A leucine, flanked by a lysine and an aspartate, stands out in one loop of our target, a Holliday junction resolvase. The binder is a nanobody, and its starting design has no reliable placement on the target. All structures and binding effects here are computed, so however plausible, they remain unmeasured.

Target: MSQARKHRGYRSQKVVAEYLAANGFAYAESTGAGRQGTDITGTVGIDWEVKARAGFSPGATLKQLKDRGSKLDLKVAVLRLNGQGEASIGDWVALLSFEQLVALLREAGYGDK

Starting nanobody: QVQLVESGGGLVQAGGSLRLSCAASRSDVRIDVMGWYRQAPGKQRELVADIEKDGSTNYADSVKGRFTIARDNAKNTAYLQMNSLKPEDTAVYYCNALANTGGLTRLWGQGTQVTVSS

Here is the predicted structure of the unmutated complex.
């Protein structure tokens, strides 16, 4: 169980990096286990945390992201819920602060002046 | 509506200095963080330095000891003093800021070319 959970976590990071690399982040790479900082490198300006287990704390996850790296970075967690496989990565959950989401939506052209 | 106005780039010989400026178009807006990324030809954009409203700074390892970031909160302007410039510092330098205008707003400058000749 512990080894299987570590493997699932490691695979989940790699799957995220591969998805990003195929979708406009050509240099996205998973970091090694036990490394501090972002879980995905090669995505300048974005600090990632990938979680692949049940029972995470959204507040603690966001605080972890906010307390590390550059304050200019966009802070995003990617959550693989129980029962989700690697092929369903498009359905994995993105977690970010509400104000970051609203800012991104406005940059994407949603919203009024 | 807030925009970033950048200035201060140019051509300089190795060992020389340049000072970049990045001014928010409004002084009445809270700017929580200001800083620069840079992008050299054929390379990924990288963080150079950032500065929080309280004066806390952060630097990329490649520029520590040579570059100094500062800000004037009254003018909502950041300055990047670049000393001991090397040819590898050649890049387009992009100002970036996180503003609070009743919500979070990320601002990008248009970029300023810095060229360091050997």
């Amino acid at each position: 169980m512990s080894q299987a959970r570590k493997h699932r976590g490691y695979r989940s990071q790699k799957v995220v990096a591969e998805y990003l690399a195929a979708n406009g982040f050509a240099y996205a790479e998973s970091t090694g286990a036990g490394r501090q900082g972002t879980d995905i490198t090669g995505t300048v300006g974005i600090d990632w945390e990938v979680k692949a287990r049940a029972g995470f704390s959204p507040g603690a996850t966001l605080k972890q992201l906010k307390d590390r790296g550059s304050k200019l970075d966009l802070k995003v967690a990617v959550l693989r819920l129980n029962g989700q496989g690697e092929a369903s990565i498009g359905d994995w959950v993105a977690l970010l602060s509400f104000e970051q989401l609203v800012a991104l939506l406005r940059e994407a052209g949603y919203g009024d002046k | 509506q807030v925009q970033l106005v950048e200035s201060g780039g140019g051509l300089v010989q190795a060992g020389g200095s340049l000072r970049l400026s990045c001014a928010a178009s409004r002084s009445d807006v809270r700017i929580d963080v200001m800083g620069w990324y840079r992008q050299a030809p054929g390379k990924q954009r990288e963080l150079v330095a950032d500065i929080e409203k309280d004066g806390s700074t952060n630097y990329a390892d490649s520029v520590k000891g040579r570059f100094t970031i500062a800000r004037d909160n009254a003018k909502n302007t950041a300055y990047l003093q670049m000393n001991s410039l090397k040819p590898e510092d050649t890049a387009v330098y992009y100002c970036n800021a996180l503003a609070n205008t009743g919500g979070l707003t990320r601002l990008w400058g248009q970029g300023t070319q810095v060229t360091v000749s050997s």

Numbering runs sequentially along each chain rather than by an antibody scheme. All mutations are in the binder.

## Mutant 1

If V33W+A97L is introduced, the predicted verdict for binding is impairment. Both mutations add bulk, in CDR1 and CDR3 respectively. Neither design docks convincingly, so contacts cannot explain the decline, and we keep the starting sequence.

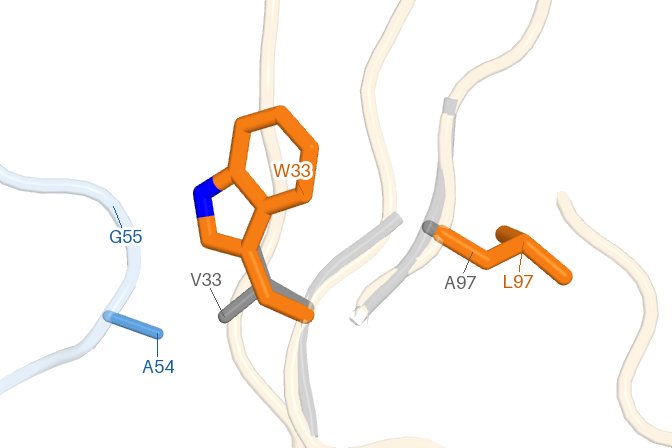
V33W+A97L near target A54 and G55, with the old binder laid onto the new pose, old side chains gray, new ones orange and target residues blue. Here and below, any dashes link polar atoms that lie close in one sampled model; the text goes by what most predictions agree on, which may be fewer bonds.

## Mutant 2

The N58R+N100R variant is predicted to bind more strongly. A defined interface emerges: R58 in CDR2 lies against target loop residues G69 and S70, while R100 in CDR3 forms a salt bridge with E99 on a target helix. Arginine offers more reach than asparagine, plus a positive charge, and either mutation may contribute. This becomes the best design so far.

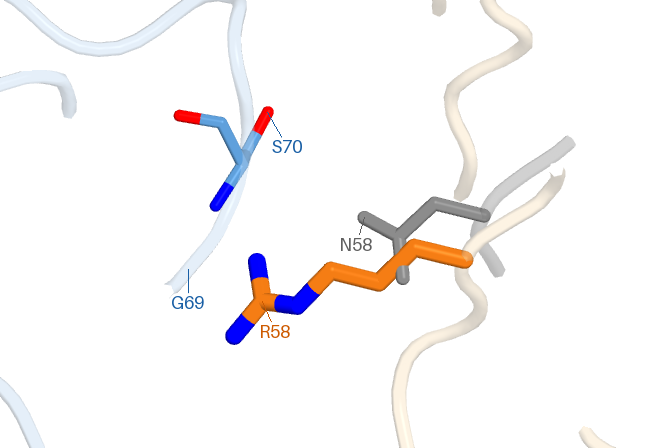
N58R with target G69 and S70.

## Mutant 3

A97V+L98F: a much worse binder, by prediction. In the parent, CDR3's A97 grazes the target's loop leucine, L72, and L98 rests against it. With both enlarged, the pose becomes uncertain, perhaps through crowding. We discard the pair.

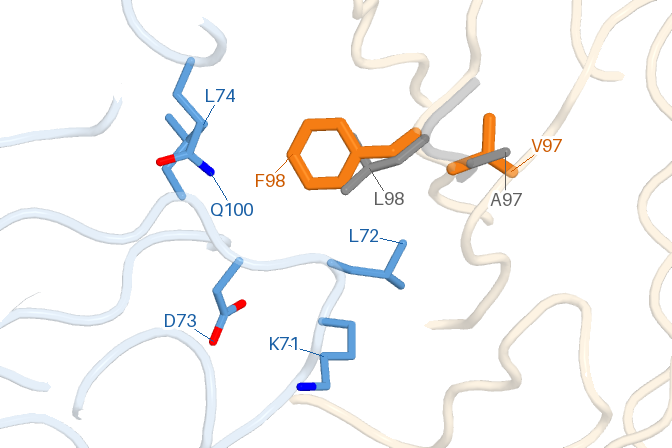
A97V+L98F with target K71, L72, D73, L74 and Q100.

## Mutant 4

If E52G+L98D is introduced, the expected verdict is severe impairment. Glycine removes the CDR2 side chain that lies along target K71, and aspartate puts a charge where L98 meets target L72. Either could explain why the binder no longer settles in place, and neither is kept.

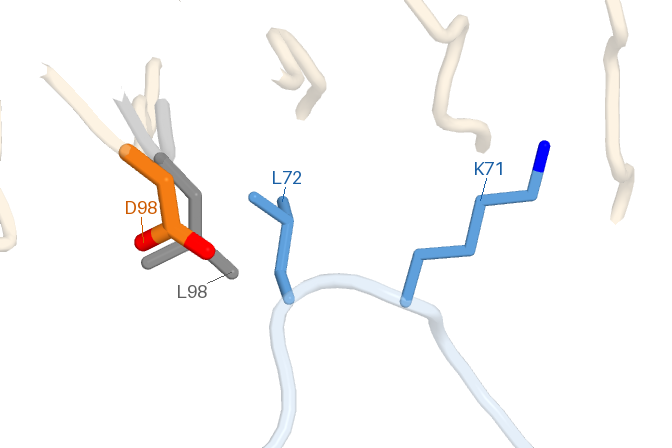
L98D with target K71 and L72.

## Mutant 5

The V33F+R106F variant is expected to bind far less strongly. Binder V33 contacts target L72, and binder R106, in CDR3, hydrogen-bonds to that leucine's backbone. With phenylalanine at both positions, no dependable pose remains. We cannot tell which ring is responsible, and drop both.

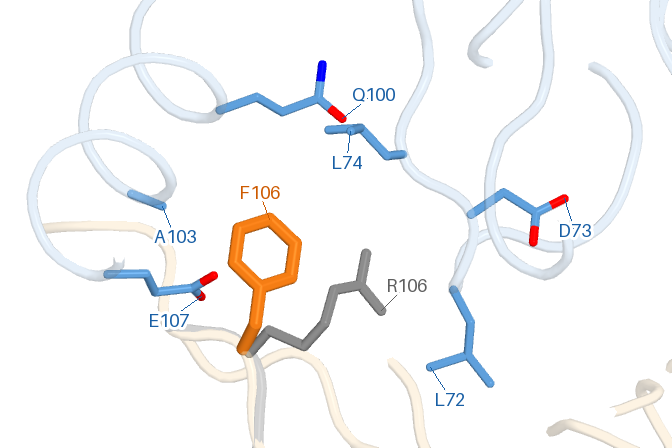
R106F laid onto the earlier design's pose, with target L72, L74, Q100 and A103 among the residues drawn.

## Mutant 6

G35V+R100Q: a far weaker binder in the model. G35 in CDR1 only brushes target L72, and valine may not fit there. Glutamine, meanwhile, lacks the charge for R100's salt bridge with target E99. The placement becomes unreliable, and the pair is set aside.

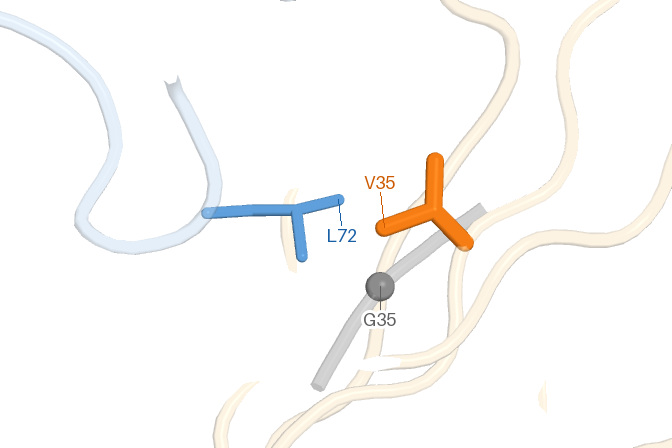
G35V with target L72.

## Mutant 7

If D50E+L104R is introduced, the computed verdict is impairment. D50 in CDR2 hydrogen-bonds to target S70 and touches L72, while L104 in CDR3 leans on the target helix at E99 and Q100. The mutant has no clear pose, suggesting that one or both sites dislike a longer side chain. Mutant 2 remains our base.

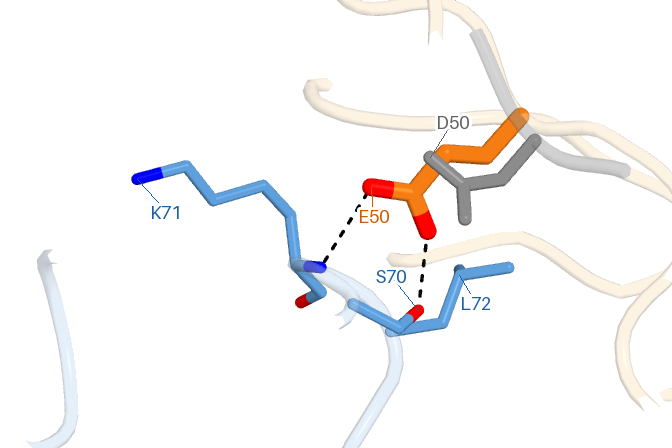
D50E with target S70, K71 and L72.

## Mutant 8

The R58E+L98E variant is predicted to bind much more weakly. One glutamate reverses the charge beside target G69 and S70, and the other replaces a hydrophobic partner of target L72. Shielding such charges from water is costly, which may be why docking becomes uncertain. Both are discarded.

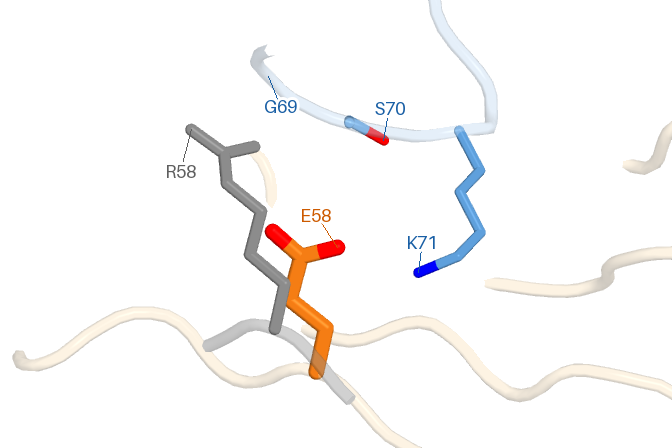
R58E with target G69, S70 and K71.

## Mutant 9

N96I+L104I+R106W: a better binder, by prediction. All three lie in CDR3. Isoleucine 96 meets target L72 as asparagine did, but with a nonpolar surface. I104 keeps the contacts with target E99 and Q100 and adds A103. W106 preserves the hydrogen bond to L72's backbone and also covers target A103 and the strand residue L74.

The wider hydrophobic contact plausibly outweighs the loss of binder L98's packing against L72, though no single mutation can claim the credit. This is now the best design so far.

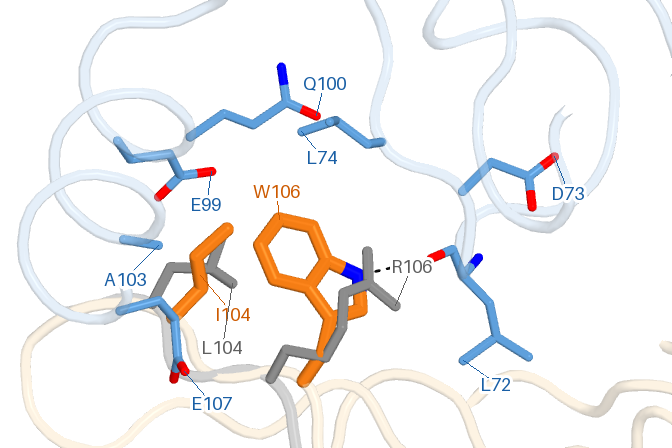
L104I+R106W with target L72, L74, E99, Q100 and A103 among the residues drawn.

## Mutant 10

If V33E+R100M is introduced, binding is predicted to suffer. E33 keeps valine's contacts with target K71 and L72 and adds hydrogen bonds to S70 and the K71 backbone. M100, however, gives up the salt bridge and scarcely reaches target E99. Extra hydrogen bonds need not repay a lost ion pair or the cost of burying a carboxylate. We stay with mutant 9.

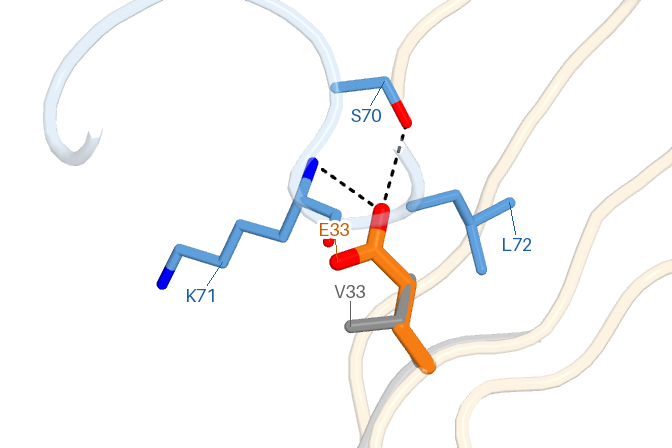
V33E with target S70, K71 and L72.

## Mutant 11

The D50H+R58N+I104G variant is computed to bind far less strongly. It alters three contact points at once: D50's hydrogen bond to target S70, R58's contacts with S70 and G69 (by now including a backbone hydrogen bond), and I104's fit against the target helix. No trustworthy pose survives, the blame cannot be divided, and none is kept.

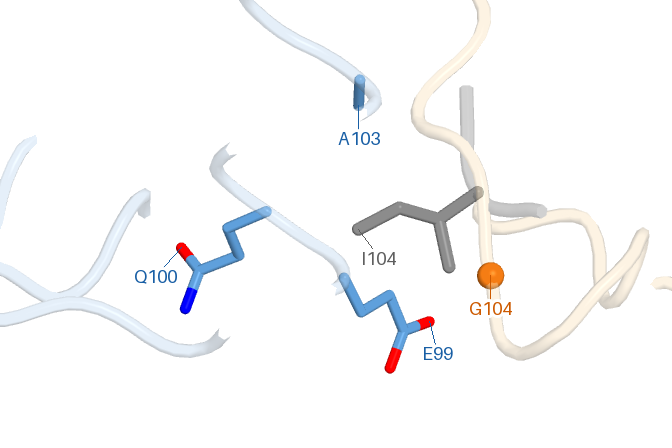
I104G with target E99, Q100 and A103.

## Mutant 12

V33A+T105S: a better binder in the prediction. Where valine touches target K71 and L72, alanine touches just L72 in this model. In CDR3, T105 has no lasting contact, but S105 hydrogen-bonds to the target's R106. The binder's framework Y37 loses a hydrogen bond to target D73. Smaller side chains may let the surfaces settle differently, and the pair joins the best design so far.

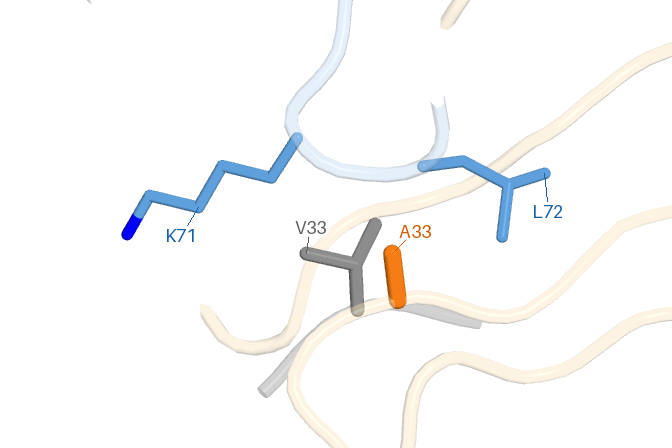
V33A with target K71 and L72.

## Mutant 13

If A97P+L98V is introduced, the modelled verdict is severe impairment. A97 only skims target L72, and L98 skims K71 and L72, so these contacts hardly explain the loss of a reliable pose. Proline and β-branched valine both restrict the backbone and may distort the base of CDR3. We reject them.

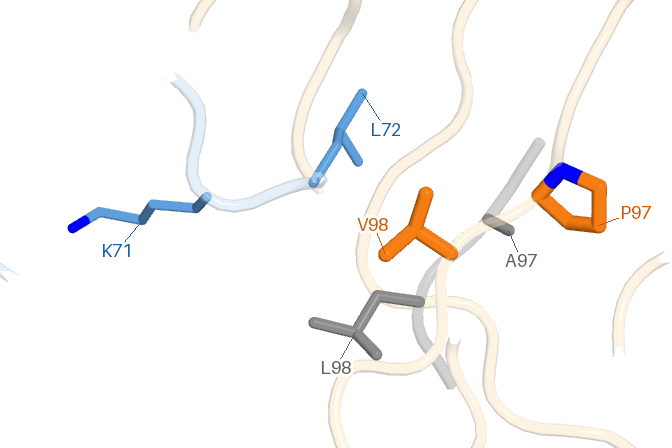
A97P+L98V with target K71 and L72.

## Mutant 14

The S56K+T101D variant is expected to bind more strongly. S56 in CDR2 makes no persistent contact, whereas the longer lysine reaches the backbone of target G69 with a hydrogen bond. Position 101 in CDR3 has no steady partner before or after. Lysine is thus the more visible explanation, though an indirect effect of D101 is possible. Both enter the best design so far.

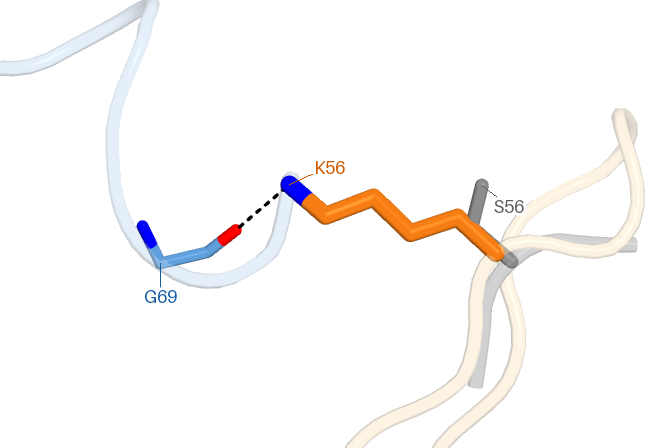
S56K with target G69.

## Mutant 15

R58E+I96M+S105D: a much poorer predicted binder. In the parent, R58 touches target S70 and now forms a salt bridge with D73, while E58 makes only glancing contact with G69 and S70. M96 still meets target L72, and D105 turns the hydrogen bond with target R106 into a salt bridge. But binder E52 and K56 lose their hydrogen bonds to the target loop's backbone. Weakening CDR2's hold seems to outweigh the new ion pair, and we keep mutant 14.

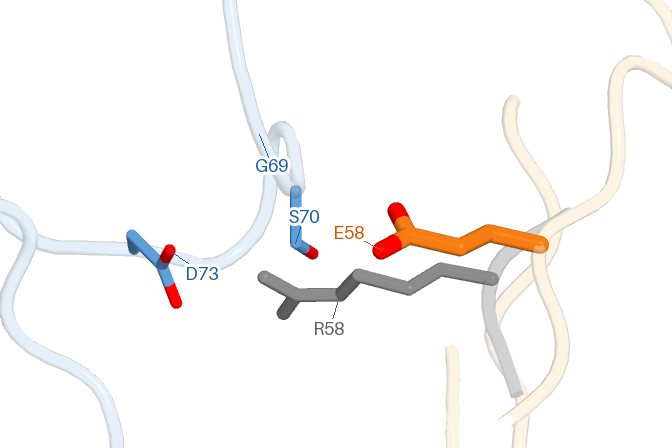
R58E with target G69, S70 and D73.

## Mutant 16

If D50K+R58L is introduced, the expected verdict is impairment. K50 gives up aspartate's hydrogen bond to target S70, but touches S70 and L72 and takes over the salt bridge with D73. L58 has no stable contact. Binder E52 gains a hydrogen bond and packing with S70, yet K56 loses its bond to G69, and binder R30 comes near the like-charged target K71. Moving the salt bridge apparently does not cover these costs, so the pair is dropped.

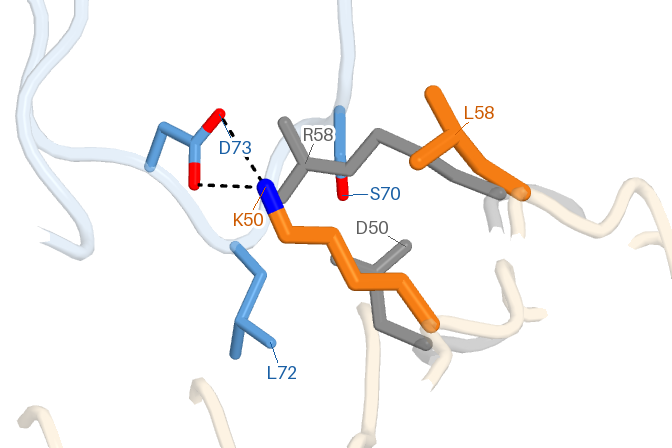
D50K+R58L with target S70, L72 and D73.

## What this target wants

The best design overall is mutant 14, carrying V33A+S56K+N58R+N96I+N100R+T101D+L104I+T105S+R106W. It is predicted to bind far better than the start, with a confidently modelled interface.

Final nanobody: QVQLVESGGGLVQAGGSLRLSCAASRSDVRIDAMGWYRQAPGKQRELVADIEKDGKTRYADSVKGRFTIARDNAKNTAYLQMNSLKPEDTAVYYCIALARDGGISWLWGQGTQVTVSS

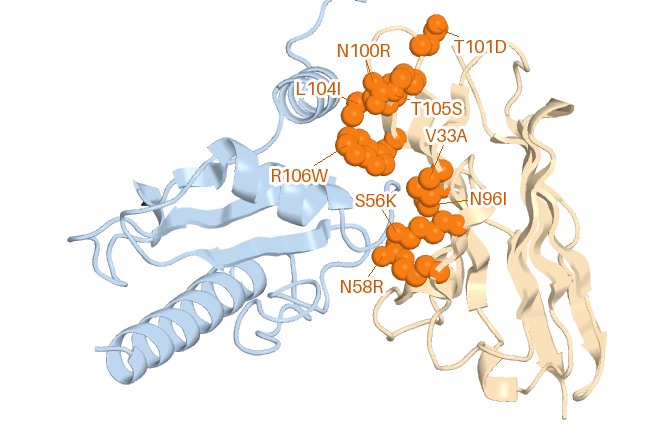
The whole final complex, target pale blue and binder pale orange, with side chains that differ from the start as orange spheres.

The predictions favor surrounding target L72 with nonpolar side chains: a small alanine at binder position 33, isoleucine at 96, and tryptophan at 106, which bonds to the leucine's backbone and extends over L74, Q100 and A103. The rest of that target loop suits polar partners from CDR2: D50 for S70, E52 for the K71 backbone, K56 for the G69 backbone and R58 for D73.

On the target helix, they favor arginine at binder position 100 opposite E99, isoleucine at 104 against E99, Q100 and A103, and serine at 105 toward the target's R106. At the edge, binder framework residues Y37 and R45 contact target V44, and binder Q44 contacts target Y27.

The predictions discourage replacing R58 or R100, enlarging position 33, and altering G35, D50, A97 or L98. Because every mutant changes several residues together, these preferences are inferences from combinations rather than tests of single positions.